The target is a bacterial DUF1016 N-terminal domain-containing protein.

Target sequence: MNSDHQSTHYETLLSEISKQILQSRYRAARLVNRELLLLYFAVGKRLSEKVAAEKWGTKVLEQLSADLQKQLPGLRGFSHRNLKNMRQFAEEYDQLIGQSSTAQLQTCCLTRKR

Starting minibinder sequence: DLIERFHEEFDRIAENFNKGARLALAEGSPEEKRRALNRVKENLLRDMRELREKYRRLGMLSEEDVEDLNFTEGVYLAAYEFLMAMVQ

All structures and outcomes described here were computed, not measured in an experiment.

## Design 1: F17V and V75L

Predicted affinity after F17V and V75L was essentially unchanged. In the binder's first helix, Phe17 had only grazed the target's Tyr93, and valine made no lasting contact. In the third helix, Val75 had rested against the target's Leu36, Leu37, Tyr40 and Phe89, and leucine kept all but Leu36. Neither substitution found a new partner, and the starting sequence remained the working design.

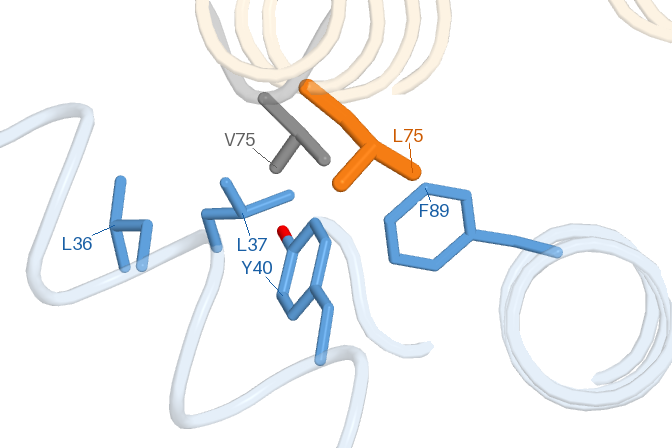
V75L beside target Leu36, Leu37, Tyr40 and Phe89, with the old side chain in gray, the new one in orange and target residues in blue. These views use one predicted model apiece and draw its polar contacts as dashes; the text follows the consensus of the predictions, so the two can differ.

## Design 2: D11L

Carrying D11L, the binder was predicted to hold the target about as well as the working design did. Asp11, in the first helix, had formed a salt bridge with the target's Lys84 and a hydrogen bond to its Asn85. Leucine merely brushed target Asn85 and Gln88, so those polar bonds apparently added little overall. The substitution was not kept.

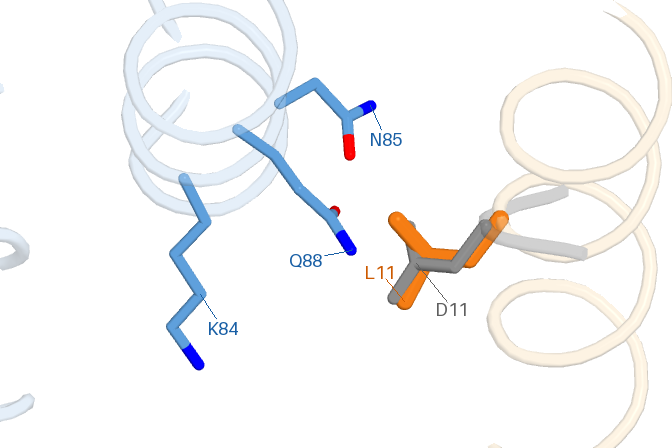
D11L with target Lys84, Asn85 and Gln88.

## Design 3: V75A

The V75A variant was a keeper, with better predicted binding. Where the binder's valine had touched target Leu36, Leu37, Tyr40 and Phe89, alanine touched only Tyr40, so the contacts alone did not explain the gain. A smaller side chain may have let the third helix settle more comfortably, and alanine also favors helices more than valine does. This became the working design.

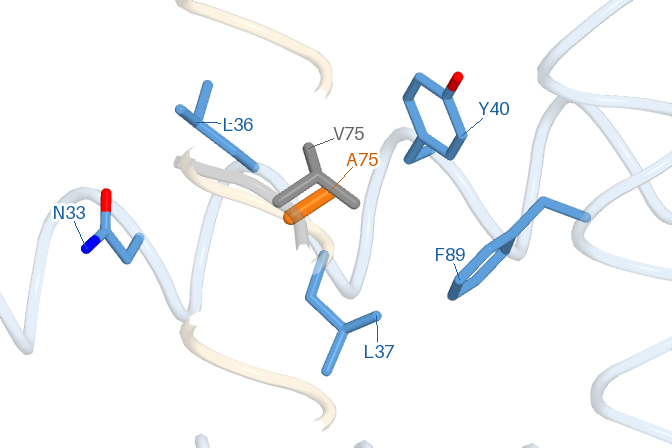
V75A among target Asn33, Leu36, Leu37, Tyr40 and Phe89.

## Design 4: Y76N

The Y76N substitution severely compromised predicted affinity. Tyr76, in the binder's third helix, had leaned against the target's Phe89, and with asparagine there the complex could not be modelled reliably. A short, polar side chain was probably a poor replacement for an aromatic ring against that hydrophobic partner. Tyr76 stayed.

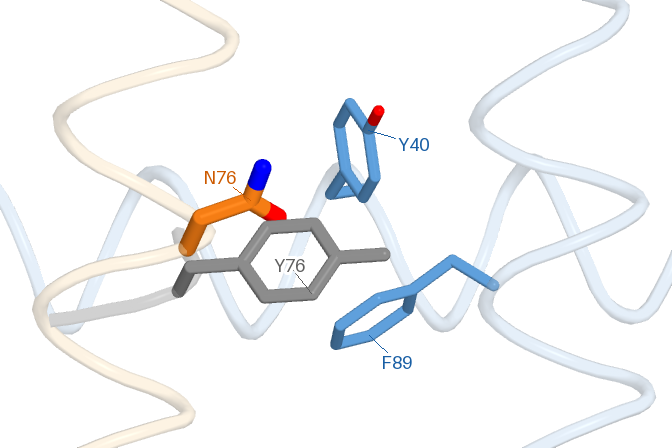
Y76N with target Tyr40 and Phe89.

## Design 5: R22M

Computed affinity after R22M was reduced. Arg22, in the binder's first helix, had made a salt bridge with target Glu92 while lying against target Leu96. Methionine preserved the Leu96 contact but had no charge to offer the glutamate, which suggested that this salt bridge mattered. The working design kept its arginine.

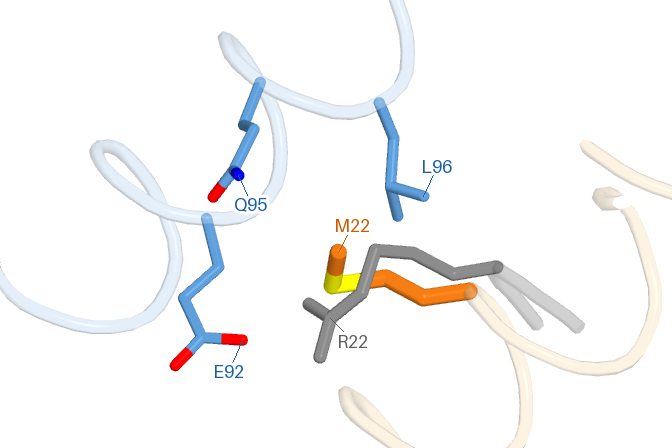
R22M near target Glu92, Gln95 and Leu96.

## Design 6: D11A and M86R

With D11A and M86R, the binder formed a much stronger predicted interaction than the working design. In the first helix, Ala11 gave up the salt bridge to target Lys84 and had no consistent partner. Near the end of the third helix, Met86 had rested on target Ile97, whereas Arg86 only skimmed target Gln104. The binder's Ala79 also lost touch with target Tyr93, and its Phe82 with target Gln104 and Cys108.

These changes, mostly losses, did not explain the improvement, and neither substitution was tested alone. Both were carried into the new working design.

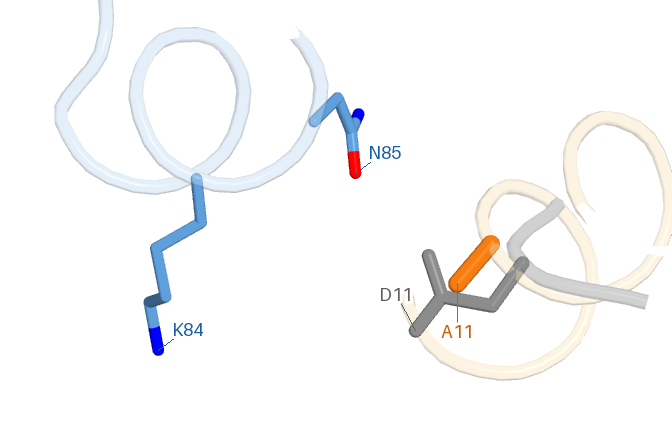
D11A with target Lys84 and Asn85.

## Design 7: F71I

The F71I variant was dropped, as it was predicted to bind less well. From the binder's third helix, Phe71 had reached a largely hydrophobic patch formed by target Leu36, Leu39, Tyr40, Gly77, Phe78 and Met86. Isoleucine lost Leu39 and Met86. Although hydrophobic, it was probably too short to fill the space as the ring had.

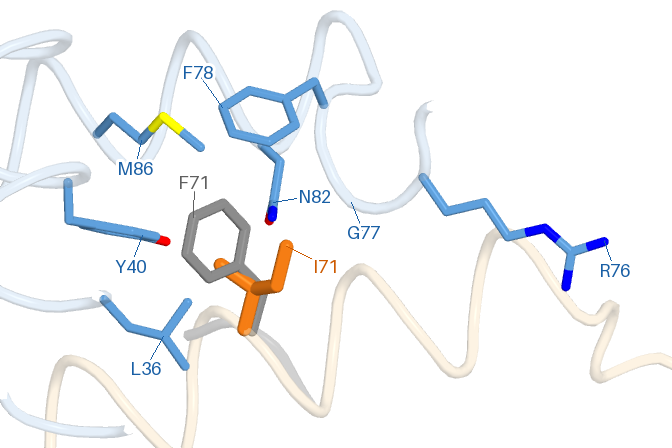
F71I among target Leu36, Tyr40, Gly77, Phe78 and Met86.

## Design 8: D68S

The D68S substitution sharply cut predicted affinity and left no trustworthy model of the complex. Asp68, in the binder's third helix, had hydrogen-bonded to target Ser79 and sat against target Asn82. Serine can form hydrogen bonds too, but it may have lacked the reach or the charge that suited this polar spot. Asp68 was retained.

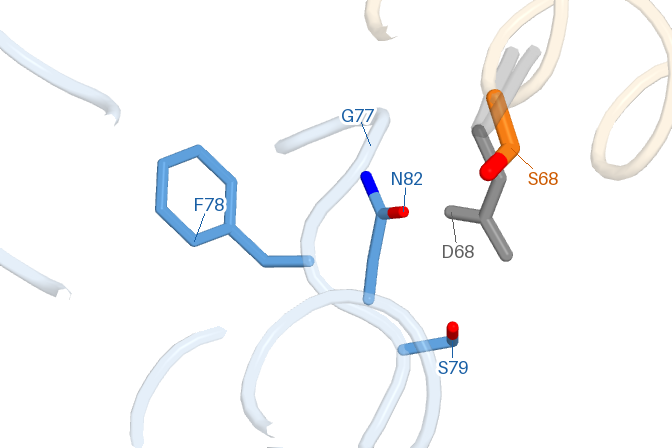
D68S, laid onto the earlier design's pose, with target Gly77, Phe78, Ser79 and Asn82.

## Design 9: A75S and E81M

Modelled affinity after A75S and E81M, both in the third helix, was greatly reduced. The binder's Ala75 had touched target Leu36 and Tyr40 in the working design, and serine kept only Tyr40. The binder's Glu81 had formed a salt bridge with target Arg30, while methionine found no stable contact. A hydroxyl in hydrophobic surroundings, the missing charge pair or both could have been responsible. Neither substitution was kept.

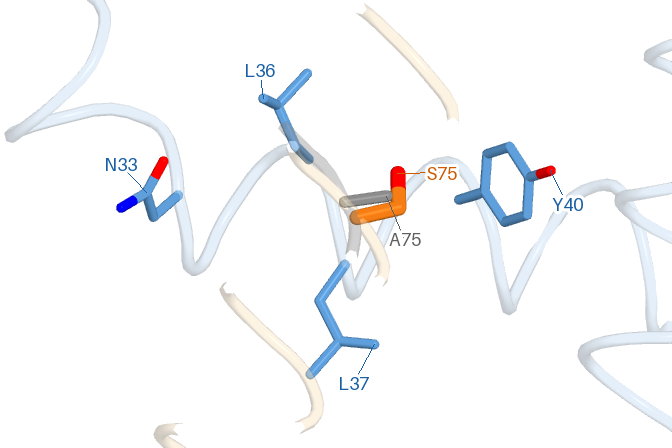
A75S beside target Asn33, Leu36, Leu37 and Tyr40.

## Design 10: F71M

Carrying F71M, the binder made a weaker predicted interaction than the working design. Methionine reached the same target residues as phenylalanine, including Leu39 and Met86, so a missing partner could not explain the result. Together with the isoleucine variant, this suggested that the patch preferred the broad, rigid face of an aromatic ring. Phe71 stayed.

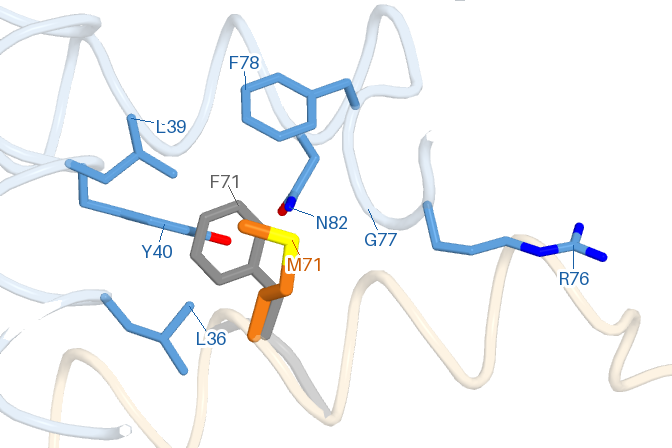
F71M among target Leu36, Leu39, Tyr40, Gly77 and Phe78.

## Design 11: E67A

The E67A variant earned its place with better predicted binding. Glu67, in the binder's third helix, had lain against Arg76 in a target loop and formed a salt bridge with it. Alanine kept the contact without the bridge, which gave no obvious reason for a gain. One possibility is that the charge was redundant, since the binder's nearby Glu63 paired with Arg76 in the resulting model. E67A joined the working design.

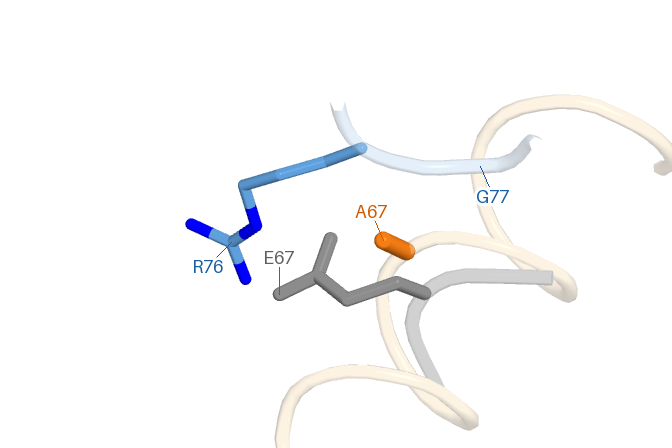
E67A with target Arg76 and Gly77.

## Design 12: A67K

The A67K substitution badly weakened predicted affinity. Lysine still lay against target Arg76, but it brought a positive charge close to the arginine's own. Repulsion was the likely cost, and the binder's Phe71 also lost contact with target Leu39. A new salt bridge between binder Asp65 and target Arg81 did not compensate, and Ala67 remained.

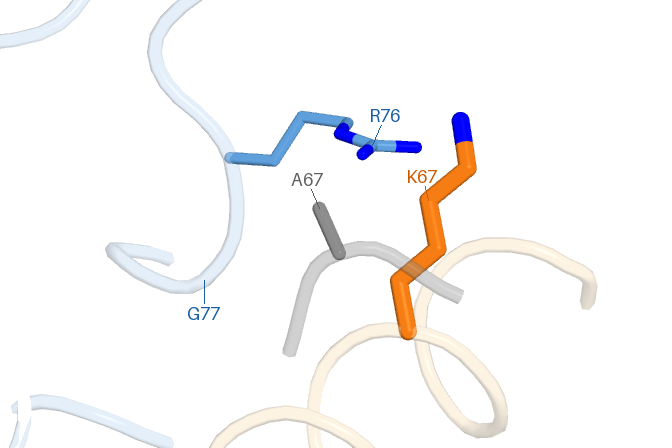
A67K with target Arg76 and Gly77.

## Design 13: A78S

Expected affinity after A78S was lower. Ala78, in the binder's third helix, had nestled against target Asn33 and Leu37, and serine kept only Leu37. Elsewhere, binder Ala75 gained a contact with target Phe89, but binder Glu81 lost its salt bridge to target Arg30. The hydroxyl may have disturbed a close fit and nudged the helix. The substitution was set aside.

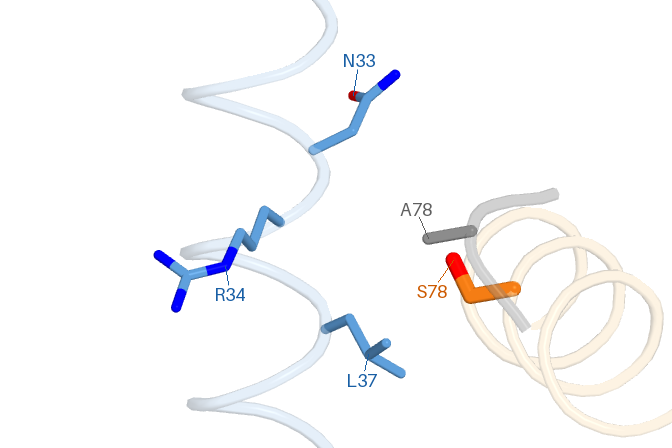
A78S near target Asn33, Arg34 and Leu37.

## Design 14: A75Y and E81N

With A75Y and E81N, the binder's predicted interaction was far weaker than the working design's, and its position on the target became uncertain. Binder Ala75 had sat against target Tyr40, where a bulky tyrosine might not fit. Asparagine at binder position 81 also removed the charge that had paired with target Arg30. The two effects could not be separated, and both substitutions were discarded.

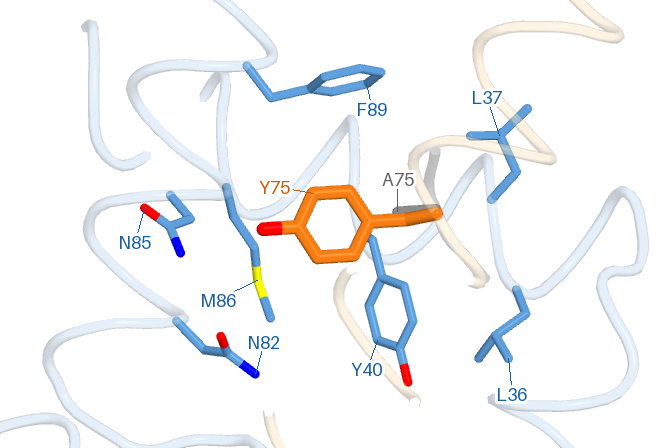
A75Y among target Leu36, Leu37, Tyr40, Met86 and Phe89.

## Design 15: E63D and E81Y

The variant with E63D and E81Y was dropped for poorer predicted binding. Early in the binder's third helix, Glu63 had met target Arg76 through packing, a salt bridge and a backbone hydrogen bond. The shorter aspartate kept only the backbone bond. Binder Tyr81 gave up the salt bridge to target Arg30 for a glancing contact with target Cys108. Either lost charge pair could have contributed.

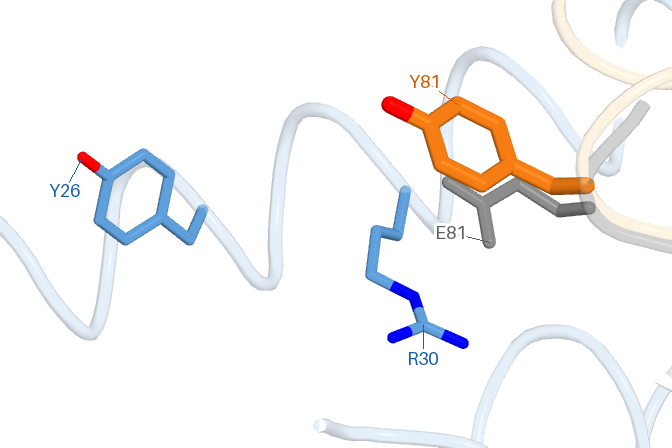
E81Y with target Tyr26 and Arg30.

## Design 16: D68Y and E81Y

Together, D68Y and E81Y drastically lowered computed affinity, and no dependable bound structure emerged. Binder Asp68 had fitted against target Gly77 and Asn82, with a hydrogen bond to target Ser79 and a backbone hydrogen bond to Asn82. Tyrosine was plausibly too large for that polar niche, although binder position 81 again lost the charge that had paired with target Arg30. The working design stayed as it was.

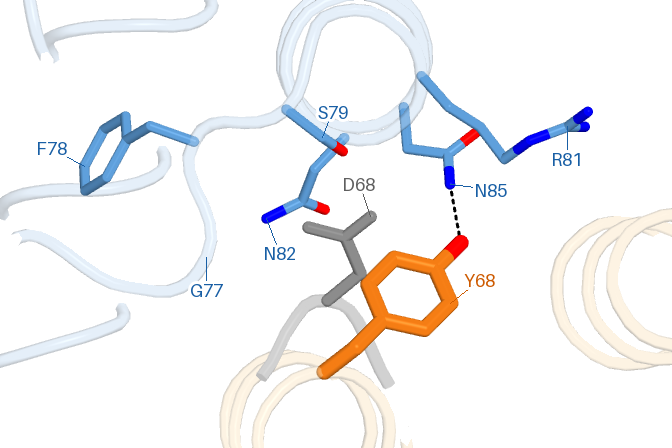
D68Y beside target Gly77, Phe78, Ser79 and Asn82.

## The final design

The best overall was design 11, which carried D11A, E67A, V75A and M86R. It was predicted to bind far better than the starting sequence, and its interface was modelled with confidence.

Final sequence: DLIERFHEEFARIAENFNKGARLALAEGSPEEKRRALNRVKENLLRDMRELREKYRRLGMLSEEDVADLNFTEGAYLAAYEFLMARVQ

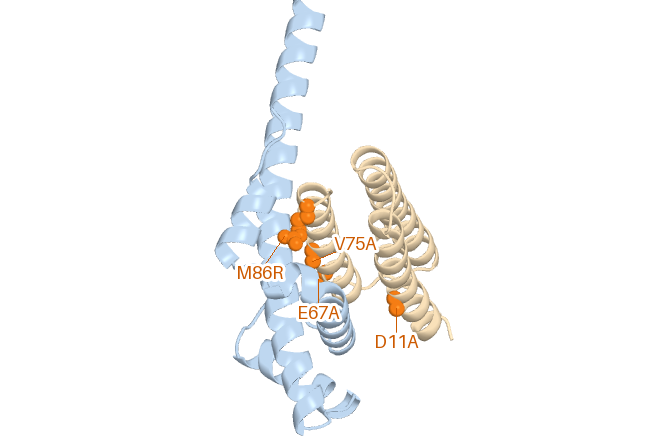
The whole final complex, with the target in pale blue, the binder in pale orange and the side chains that differ from the start as orange spheres.

The predictions favored an interface carried mainly by the binder's third helix, with aromatic side chains on the target's hydrophobic surface. Binder Phe71 did better than isoleucine or methionine in the patch around target Leu36, Tyr40 and Met86, and binder Tyr76 did far better than asparagine against target Phe89. Binder Phe82 and Leu83 extended this hydrophobic face but were never varied.

Small, nonpolar side chains suited binder positions 75 and 78, where alanine beat valine and serine respectively. Serine and tyrosine at 75 looked risky, though each was tried only alongside a change at 81.

Among the polar contacts, the predictions favored binder Asp68 against target Ser79 and Asn82, and binder Arg22 opposite target Glu92. Binder Glu81 and Glu63 also seemed worth keeping opposite target Arg30 and Arg76, although neither was changed alone. Other salt bridges were dispensable: the binder did not need Asp11, and alanine beat glutamate at 67. Ala11 and Arg86 were supported only as a pair.

The clearest changes to avoid, by these predictions, were removing the rings at binder positions 71 and 76, replacing Asp68, and placing a positive charge at 67 beside the target's Arg76.